Designing a minibinder against a Zunongwangia AraC/XylS-type domain

The site on this HTH araC/xylS-type domain-containing protein from Zunongwangia mixed leucines, methionines and aromatic rings with many charged side chains. A binder had to cover the nonpolar surface without leaving the neighboring charges buried and unpaired. All structures and effects on binding described here were computed, and none was measured.

Target sequence: MDKSEHSSSQLNYIDYGMALEYSRLLDKIMQREKFYLIQNLKIDEISKHLMLTSKELDYILQKAKRKSFNQYLDDLRVTEVKEMINIPEYENCDLECLAESCGFSNFNDFESALCRVYNTNPQEFREQFIEQDV

The starting binder, a 91-residue design with three helices, was the first parent: MRRSRRELRRELERLKRQIKRMHLLLLRRLERFPGRFYRRRFERRGGRFFRFFRRRRRRARRYLLEQTDQDPEFKELRRLRRRYYRVKRQL

Folding the sequences together gives this model.
């Protein structure tokens, strides 16, 4: 489609400074709305909500964070799981249930994100990030 | 009526600033909608943890699927972007 070629040219108006500003606002929106908790969230669902094209959002994430959209989501999801396992009411909660609640659609994706972000596996994860009183 | 290169560059900078200002204002407005409930309730306790998260996810997805294409301010932002590239091509 001819407008698709012109849309690629439109990425040029987003300079590095704008990418940083949009990235910071994206972080605030994500942290407040927690859209990353949505399973199978697609980049076009977020870009549309932010009044961006998917290419613009991908560019912003690559320039400001050096992450793909899925890596950005997984990093937020795994951090959420880490914060939840330190809440006493969830101390005995199944990690599979926690991961699912934080937006992972299957446990293998959660395991991969744990390895990538925290260099650990689920079995060791609780021991590594839950402080004990001994 | 033919514009000088200097006039076109001034218009591009004006359009870029206008796009940035309008876009940031719209994104800050989105920032204020409905996630404040979720953050505060989550920080207090999670007694209904899994059911709360399931409900929150359904609401968030419904909110994301709300069409922005019909929003007059979104249409105006798209119009300004088209103007920017039209002017840039004249350079």
């Amino acid at each position: 489609m001819d407008k698709s070629e012109h849309s690629s040219s439109q990425l040029n108006y987003i300079d590095y400074g704008m990418a940083l500003e949009y990235s910071r606002l994206l972080d605030k929106i994500m942290q407040r709305e927690k859209f990353y908790l949505i399973q199978n969230l697609k980049i076009d669902e977020i870009s549309k909500h932010l009044m961006l094209t998917s290419k613009e959002l991908d560019y912003i994430l690559q320039k400001a964070k050096r992450k793909s959209f899925n890596q950005y989501l997984d990093d937020l999801r795994v951090t959420e799981v880490k914060e939840m396992i330190n809440i006493p009411e969830y101390e005995n909660c199944d990690l599979e249930c926690l991961a699912e609640s934080c937006g992972f659609s299957n446990f293998n994706d959660f395991e991969s994100a744990l390895c990538r972000v925290y260099n650990t596996n689920p079995q060791e994860f609780r021991e590594q990030f839950i402080e004990q009183d001994v | 009526m033919r514009r000088s290169r200097r006039e076109l560059r001034r218009e591009l900078e004006r359009l870029k600033r206008q796009i940035k200002r309008m876009h940031l204002l719209l994104l800050r407005r989105l920032e204020r909608f409905p996630g404040r409930f979720y953050r505060r309730r989550f920080e207090r306790r999670g007694g209904r943890f899994f059911r709360f998260f399931r409900r929150r996810r359904r609401r968030a997805r419904r909110y994301l699927l709300e069409q922005t294409d019909q929003d007059p301010e979104f249409k105006e932002l798209r119009r300004l972007r088209r103007r920017y590239y039209r002017v840039k091509r004249q350079l």

R57Q+Y85E left predicted binding unchanged. In helix 2, Gln57 still rested against the target's Leu37 and Ile38 and hydrogen-bonded to the Leu37 backbone, but gave up the arginine's salt bridge to Glu100. In helix 3, Glu85 lost the tyrosine's contact with target Tyr13. Neither lost interaction seemed essential in this pose, and the parent was retained.

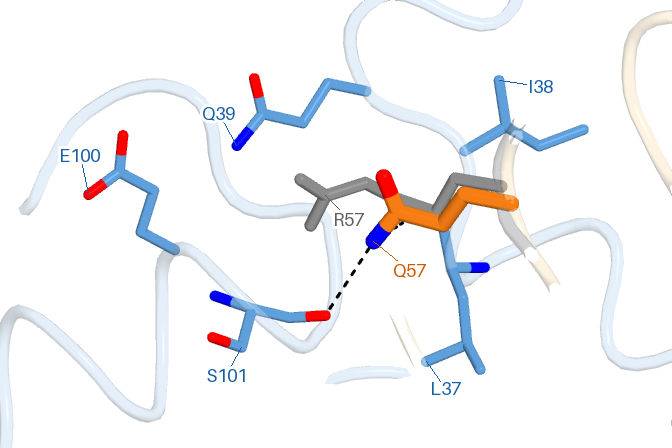
R57Q near target Leu37, Ile38 and Glu100, with the old side chain in gray, the new one in orange and target residues in blue. Throughout, dashed lines are the polar contacts of just the one model drawn; the text follows the consensus of the predictions, so the two can differ.

K16R+F74L scored level with the parent and was not adopted. Arg16 in helix 1 preserved the salt bridge to target Asp15 while trading contact with Met18 for Tyr13. Leu74 in helix 3 met target Met51, as the phenylalanine had. Both substitutions conserved the basic chemistry of their positions.

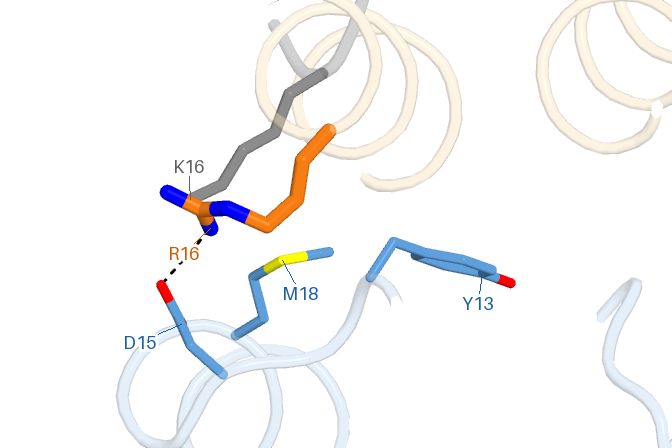
K16R beside target Tyr13, Asp15 and Met18.

R44P+F53R was predicted to improve binding and became the parent. Phe53 in helix 2 had lain against target Leu37, Met84 and Ser101. Arg53 gave up Met84 but kept the other contacts and added a salt bridge to Glu80, suggesting that a long aliphatic stem with a charged tip suited this spot. In the loop, where Arg44 had made no lasting contact, the Pro44 backbone hydrogen-bonded to target Tyr90. Either substitution could have supplied the gain.

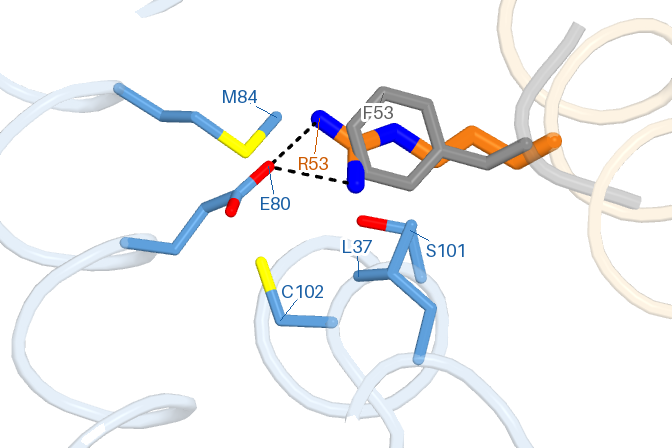
F53R among target Leu37, Glu80, Met84 and Ser101.

With L64W+Y84E, predicted affinity decreased sharply, and the mutant was dropped. The complex could not be modelled reliably, so the new contacts were unknown. Leu64 in helix 2 had fitted against target Phe35, Ile46 and His49, where tryptophan may have been too bulky. Replacing Tyr84 also put an acid where a ring had met target Tyr13.

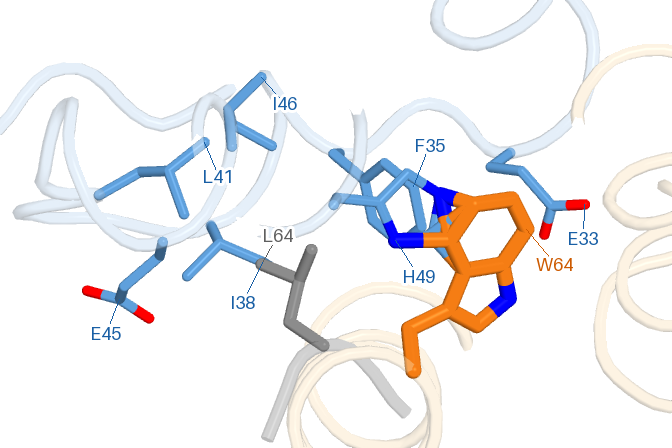
L64W with target Phe35, Ile46 and His49.

L30I+R56K made no appreciable difference to predicted binding, so the parent stood. The branched Ile30 in helix 1 touched target Ile29 instead of His49, exchanging one packing partner for another. Neither arginine nor lysine at binder position 56 engaged the target steadily.

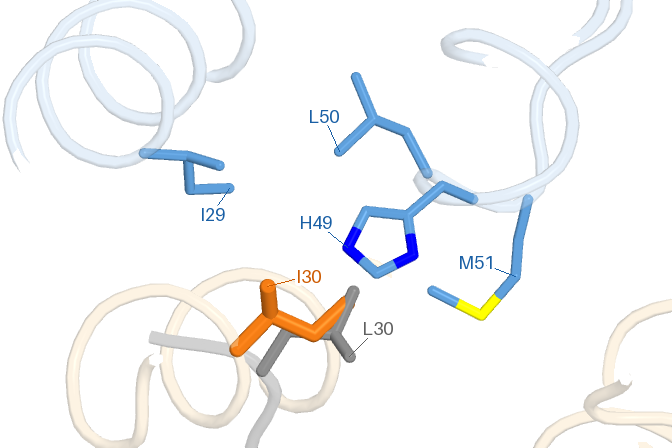
L30I near target Ile29 and His49.

H23Q+A60V was inferior by the score and was set aside. His23 in helix 1 had nestled among target Tyr22, Met51 and Leu52, hydrogen-bonding to Tyr22 and the backbone of Leu50 and Met51. Gln23 held on to Tyr22 and reached Glu56 but lost the rest. Val60 retained the alanine's contacts with target Phe35 and Ile38, making loss of the histidine ring the more visible, though unproven, cause.

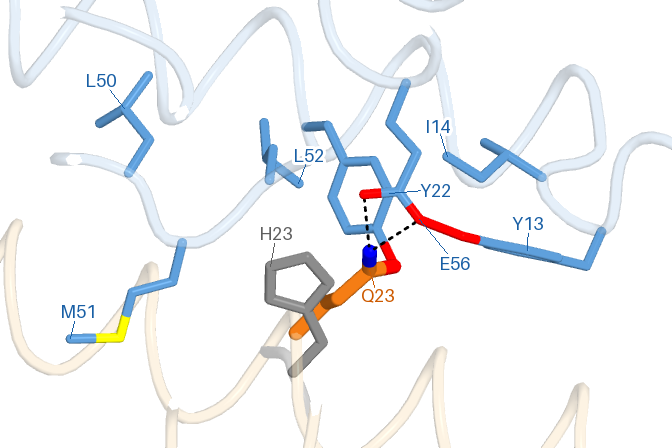
H23Q with target Tyr22, Leu50, Met51, Leu52 and Glu56.

Predicted binding was reduced by K16L+R53T, which was not kept. Leu16 still touched target Tyr13 but could not pair with Asp15, and the short Thr53 no longer reached Leu37, Ser101 or Glu80. The binder shifted, plausibly because salt bridges in separate regions had disappeared together.

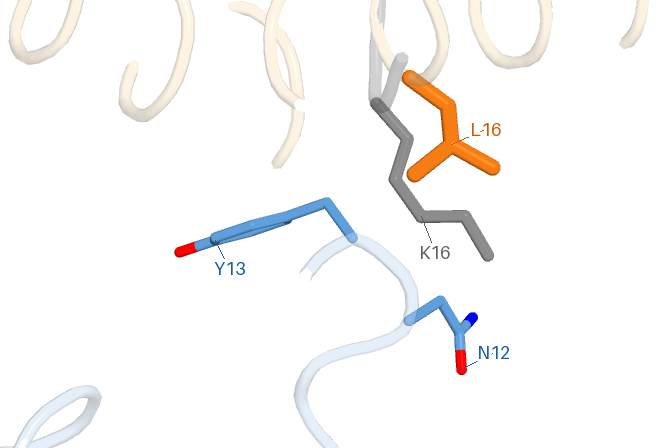
K16L near target Asn12 and Tyr13, with the old binder superimposed on the new pose.

R57I+L64G was predicted to impair binding, and the parent remained. The binder moved, and neither new residue held a contact. Arg57's interactions with target Leu37, Ile38 and Glu100 vanished, as did Leu64's with Phe35, Ile46 and His49. Glycine offered no side chain to cover that patch and may also have loosened helix 2.

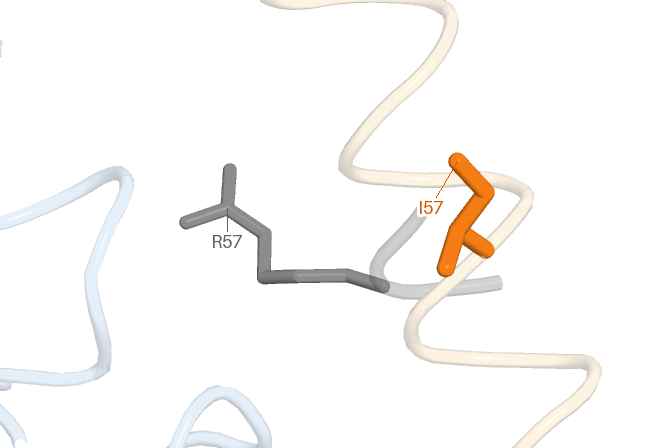
R57I, with the old binder superimposed on the new pose and no target residue near enough to draw.

For F37K+R57L, predicted binding was unchanged, and the mutant was not taken forward. Binder loop position 37 had no stable partner before or after. Leu57 maintained the packing against target Leu37 and Ile38 without the Glu100 salt bridge. As with glutamine, the charge appeared dispensable, which pointed toward glycine at 64, or isoleucine's branched shape, as the earlier problem.

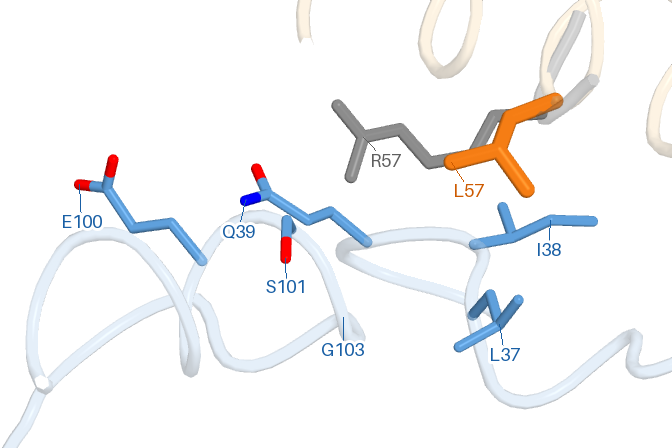
R57L beside target Leu37, Ile38 and Glu100.

R61Y+Y63W decreased predicted affinity and was discarded. In a shifted pose, Tyr61 in helix 2 spread over target Phe35, Ile38, Leu41 and Glu45 and hydrogen-bonded to the Glu45 backbone, but the arginine's salt bridge to Glu45 was gone. Trp63 lost the tyrosine's hold on target Phe35 and His49. The added aromatic surface apparently did not repay those losses.

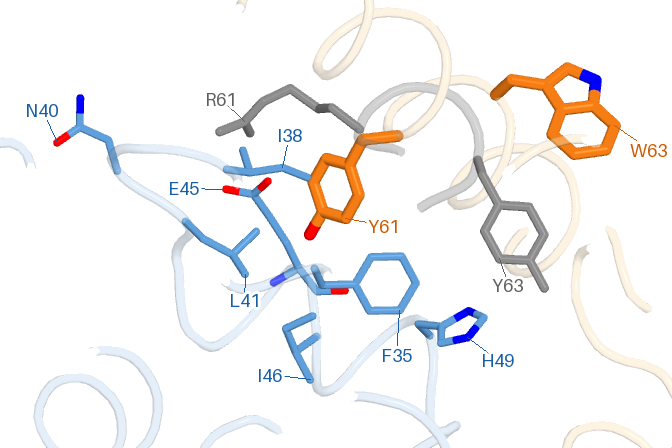
R61Y+Y63W with target Phe35, Ile38, Leu41, Glu45 and His49.

L24A+F42Y greatly improved predicted binding and replaced the parent. Leu24 in helix 1 had leaned on target Glu21 and Tyr22, whereas Ala24 made no steady contact, and loop position 42 made none with either ring. The binder repositioned, bringing His23 against target Glu21 and Leu25, and Leu26 against Leu25, while Lys16 and Ile19 left Tyr13. Removing bulk may have let helix 1 settle differently, but the new side chains offered no direct explanation and were not tested separately.

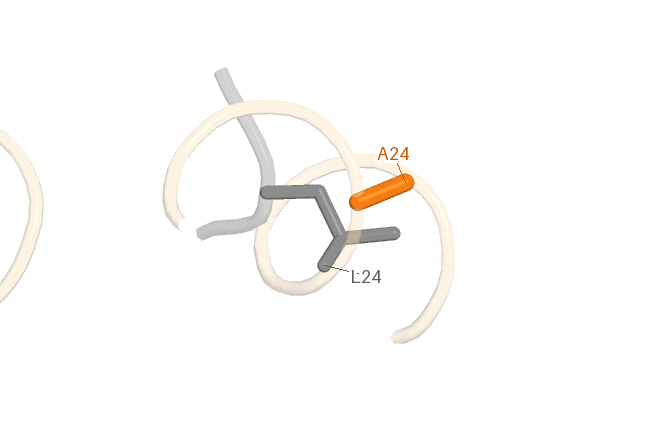
L24A, with the old binder superimposed on the new pose and no target residue within drawing range.

R36W+R53E strongly reduced predicted binding and was rejected. In the new parent, loop residue Arg36 formed a salt bridge and a backbone hydrogen bond with target Glu33, which Trp36 only grazed. Arg53 had paired with target Glu80 despite lying near the positive Lys34, while Glu53 found no partner. Both substitutions removed a cation facing an acid, a likely source of the loss.

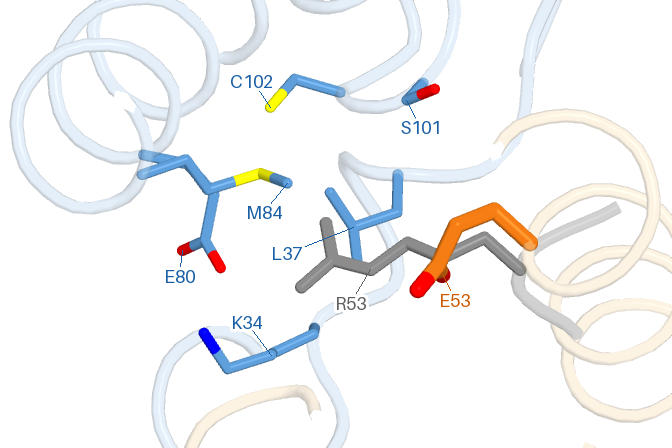
R53E with target Lys34, Leu37 and Glu80.

L27F+P44L was far inferior by the score, leaving the parent in place. Leu27 in helix 1 had contacted target Leu25 and Lys28, whereas Phe27 met Tyr22 and Leu25. The pose changed, and the binder's His23 and Leu26 came away from Leu25, perhaps displaced by the larger ring. Leu44 lost only a marginal contact with target Tyr90, although removing proline could have altered the loop.

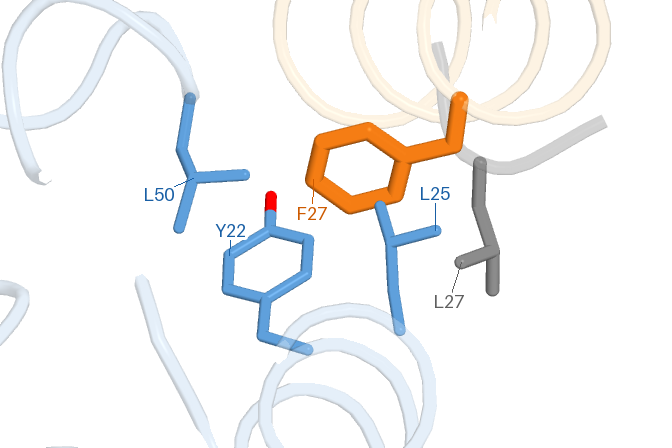
L27F near target Tyr22, Leu25 and Leu50, with the old binder superimposed on the new pose.

Predicted affinity fell steeply with L26W+R81H, which was also dropped. Trp26 left target Leu25 for His49, Leu50 and Met51 as the binder shifted. Arg81 in helix 3 had lain along target Met18 and Tyr22, hydrogen-bonding to Tyr22 and forming a salt bridge with Glu56. The shorter, largely neutral His81 bonded to Tyr13 and merely touched Glu56. Bulk at 26 and lost charge at 81 were both plausible causes.

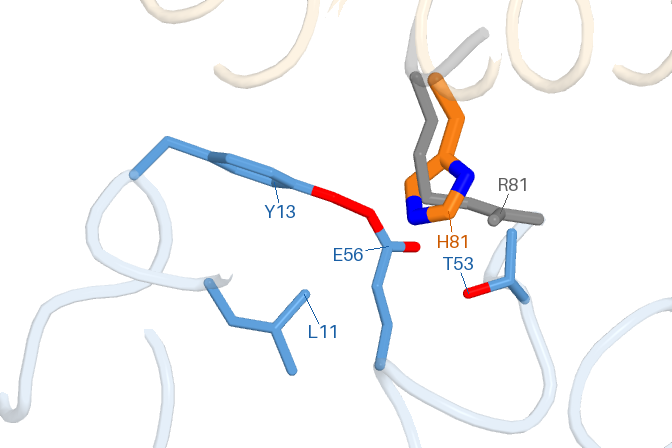
R81H near target Tyr13 and Glu56, with the old binder superimposed on the new pose.

Y63H+Y85F was predicted to impair binding severely and was not retained. His63 lost the tyrosine's contact with target Phe35. Phe85 stayed against target Tyr13, but lost contact with Asn12 and the hydrogen bonds to the backbone of Tyr13 and Ile14. The Tyr85 hydroxyl may therefore have mattered in this pose, although glutamate had been tolerated there in the starting design.

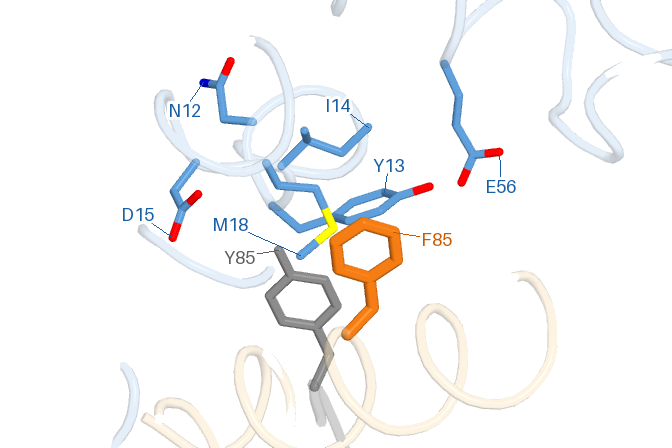
Y85F beside target Asn12, Tyr13 and Ile14.

F33Y+R53H reduced predicted binding, so the parent was kept. In the binder's loop, Tyr33 preserved a backbone hydrogen bond to target Arg32 but lost the phenylalanine's packing against Arg32 and Glu33. His53 touched target Leu37 and Ser101 without pairing with Glu80. Every replacement of Arg53 had lost that salt bridge and scored lower, though always alongside another substitution.

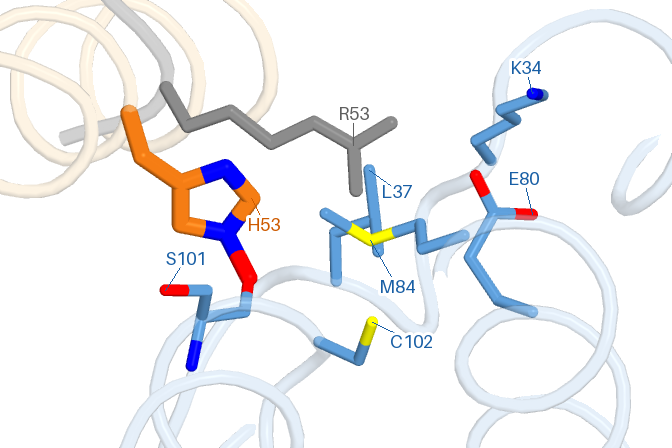
R53H with target Leu37, Glu80 and Ser101.

F74Y+Y85E caused a large decrease in predicted affinity and was not adopted. Phe74 had sat among target Ile29, Leu50 and Met51, but Tyr74 kept only Met51 in a displaced pose, possibly because its hydroxyl suited those nonpolar surroundings poorly. Glu85 gave up the tyrosine's contacts with target Asn12, Tyr13 and Ile14 and only brushed Gln10. Tyr85 had been more engaged here than in the starting design, so the earlier tolerance of Y85E need not have carried over.

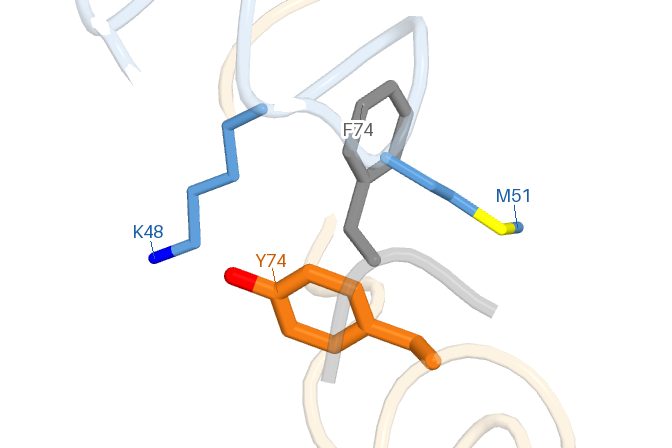
F74Y near target Lys48 and Met51, with the old binder superimposed on the new pose.

The best design overall carried L24A+F42Y+R44P+F53R. It was far superior to the start by the score, and its interface was predicted with confidence.

Final sequence: MRRSRRELRRELERLKRQIKRMHALLLRRLERFPGRFYRRRYEPRGGRFFRFRRRRRRRARRYLLEQTDQDPEFKELRRLRRRYYRVKRQL

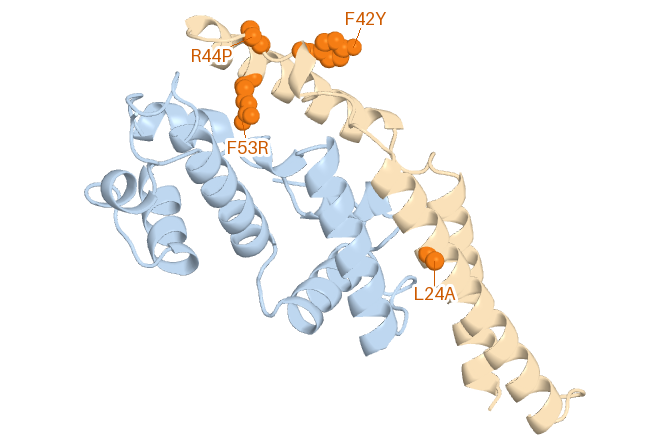
The whole final complex, with the target in pale blue, the binder in pale orange and side chains that differ from the start as orange spheres.

Because substitutions came in pairs, preferences at single positions remained inferences. The predictions favored a close-fitting helix 1, with His23, Leu26 and Leu27 on target Leu25 and a small residue at 24. They also favored nonpolar cover from the binder's Leu64 and Tyr63 around target Phe35, and from Phe74 against Ile29, Leu50 and Met51. The binder's Phe49 and Phe50 covered the target surface around Met84, Tyr90 and Cys97, but were never varied.

Among polar contacts, the predictions favored long cations at binder positions 16, 36, 53, 61 and 81, facing target Asp15, Glu33, Glu80, Glu45 and Glu56 respectively, and a hydrogen-bonding tyrosine at 85. Position 57 accepted leucine or glutamine in the earlier pose, where packing on target Leu37 and Ile38 seemed to matter more than charge. The changes to avoid, on this computed evidence, were larger aromatics at 26, 27, 63 or 64, glycine at 64, added polarity at 74, and short or acidic replacements for Arg53.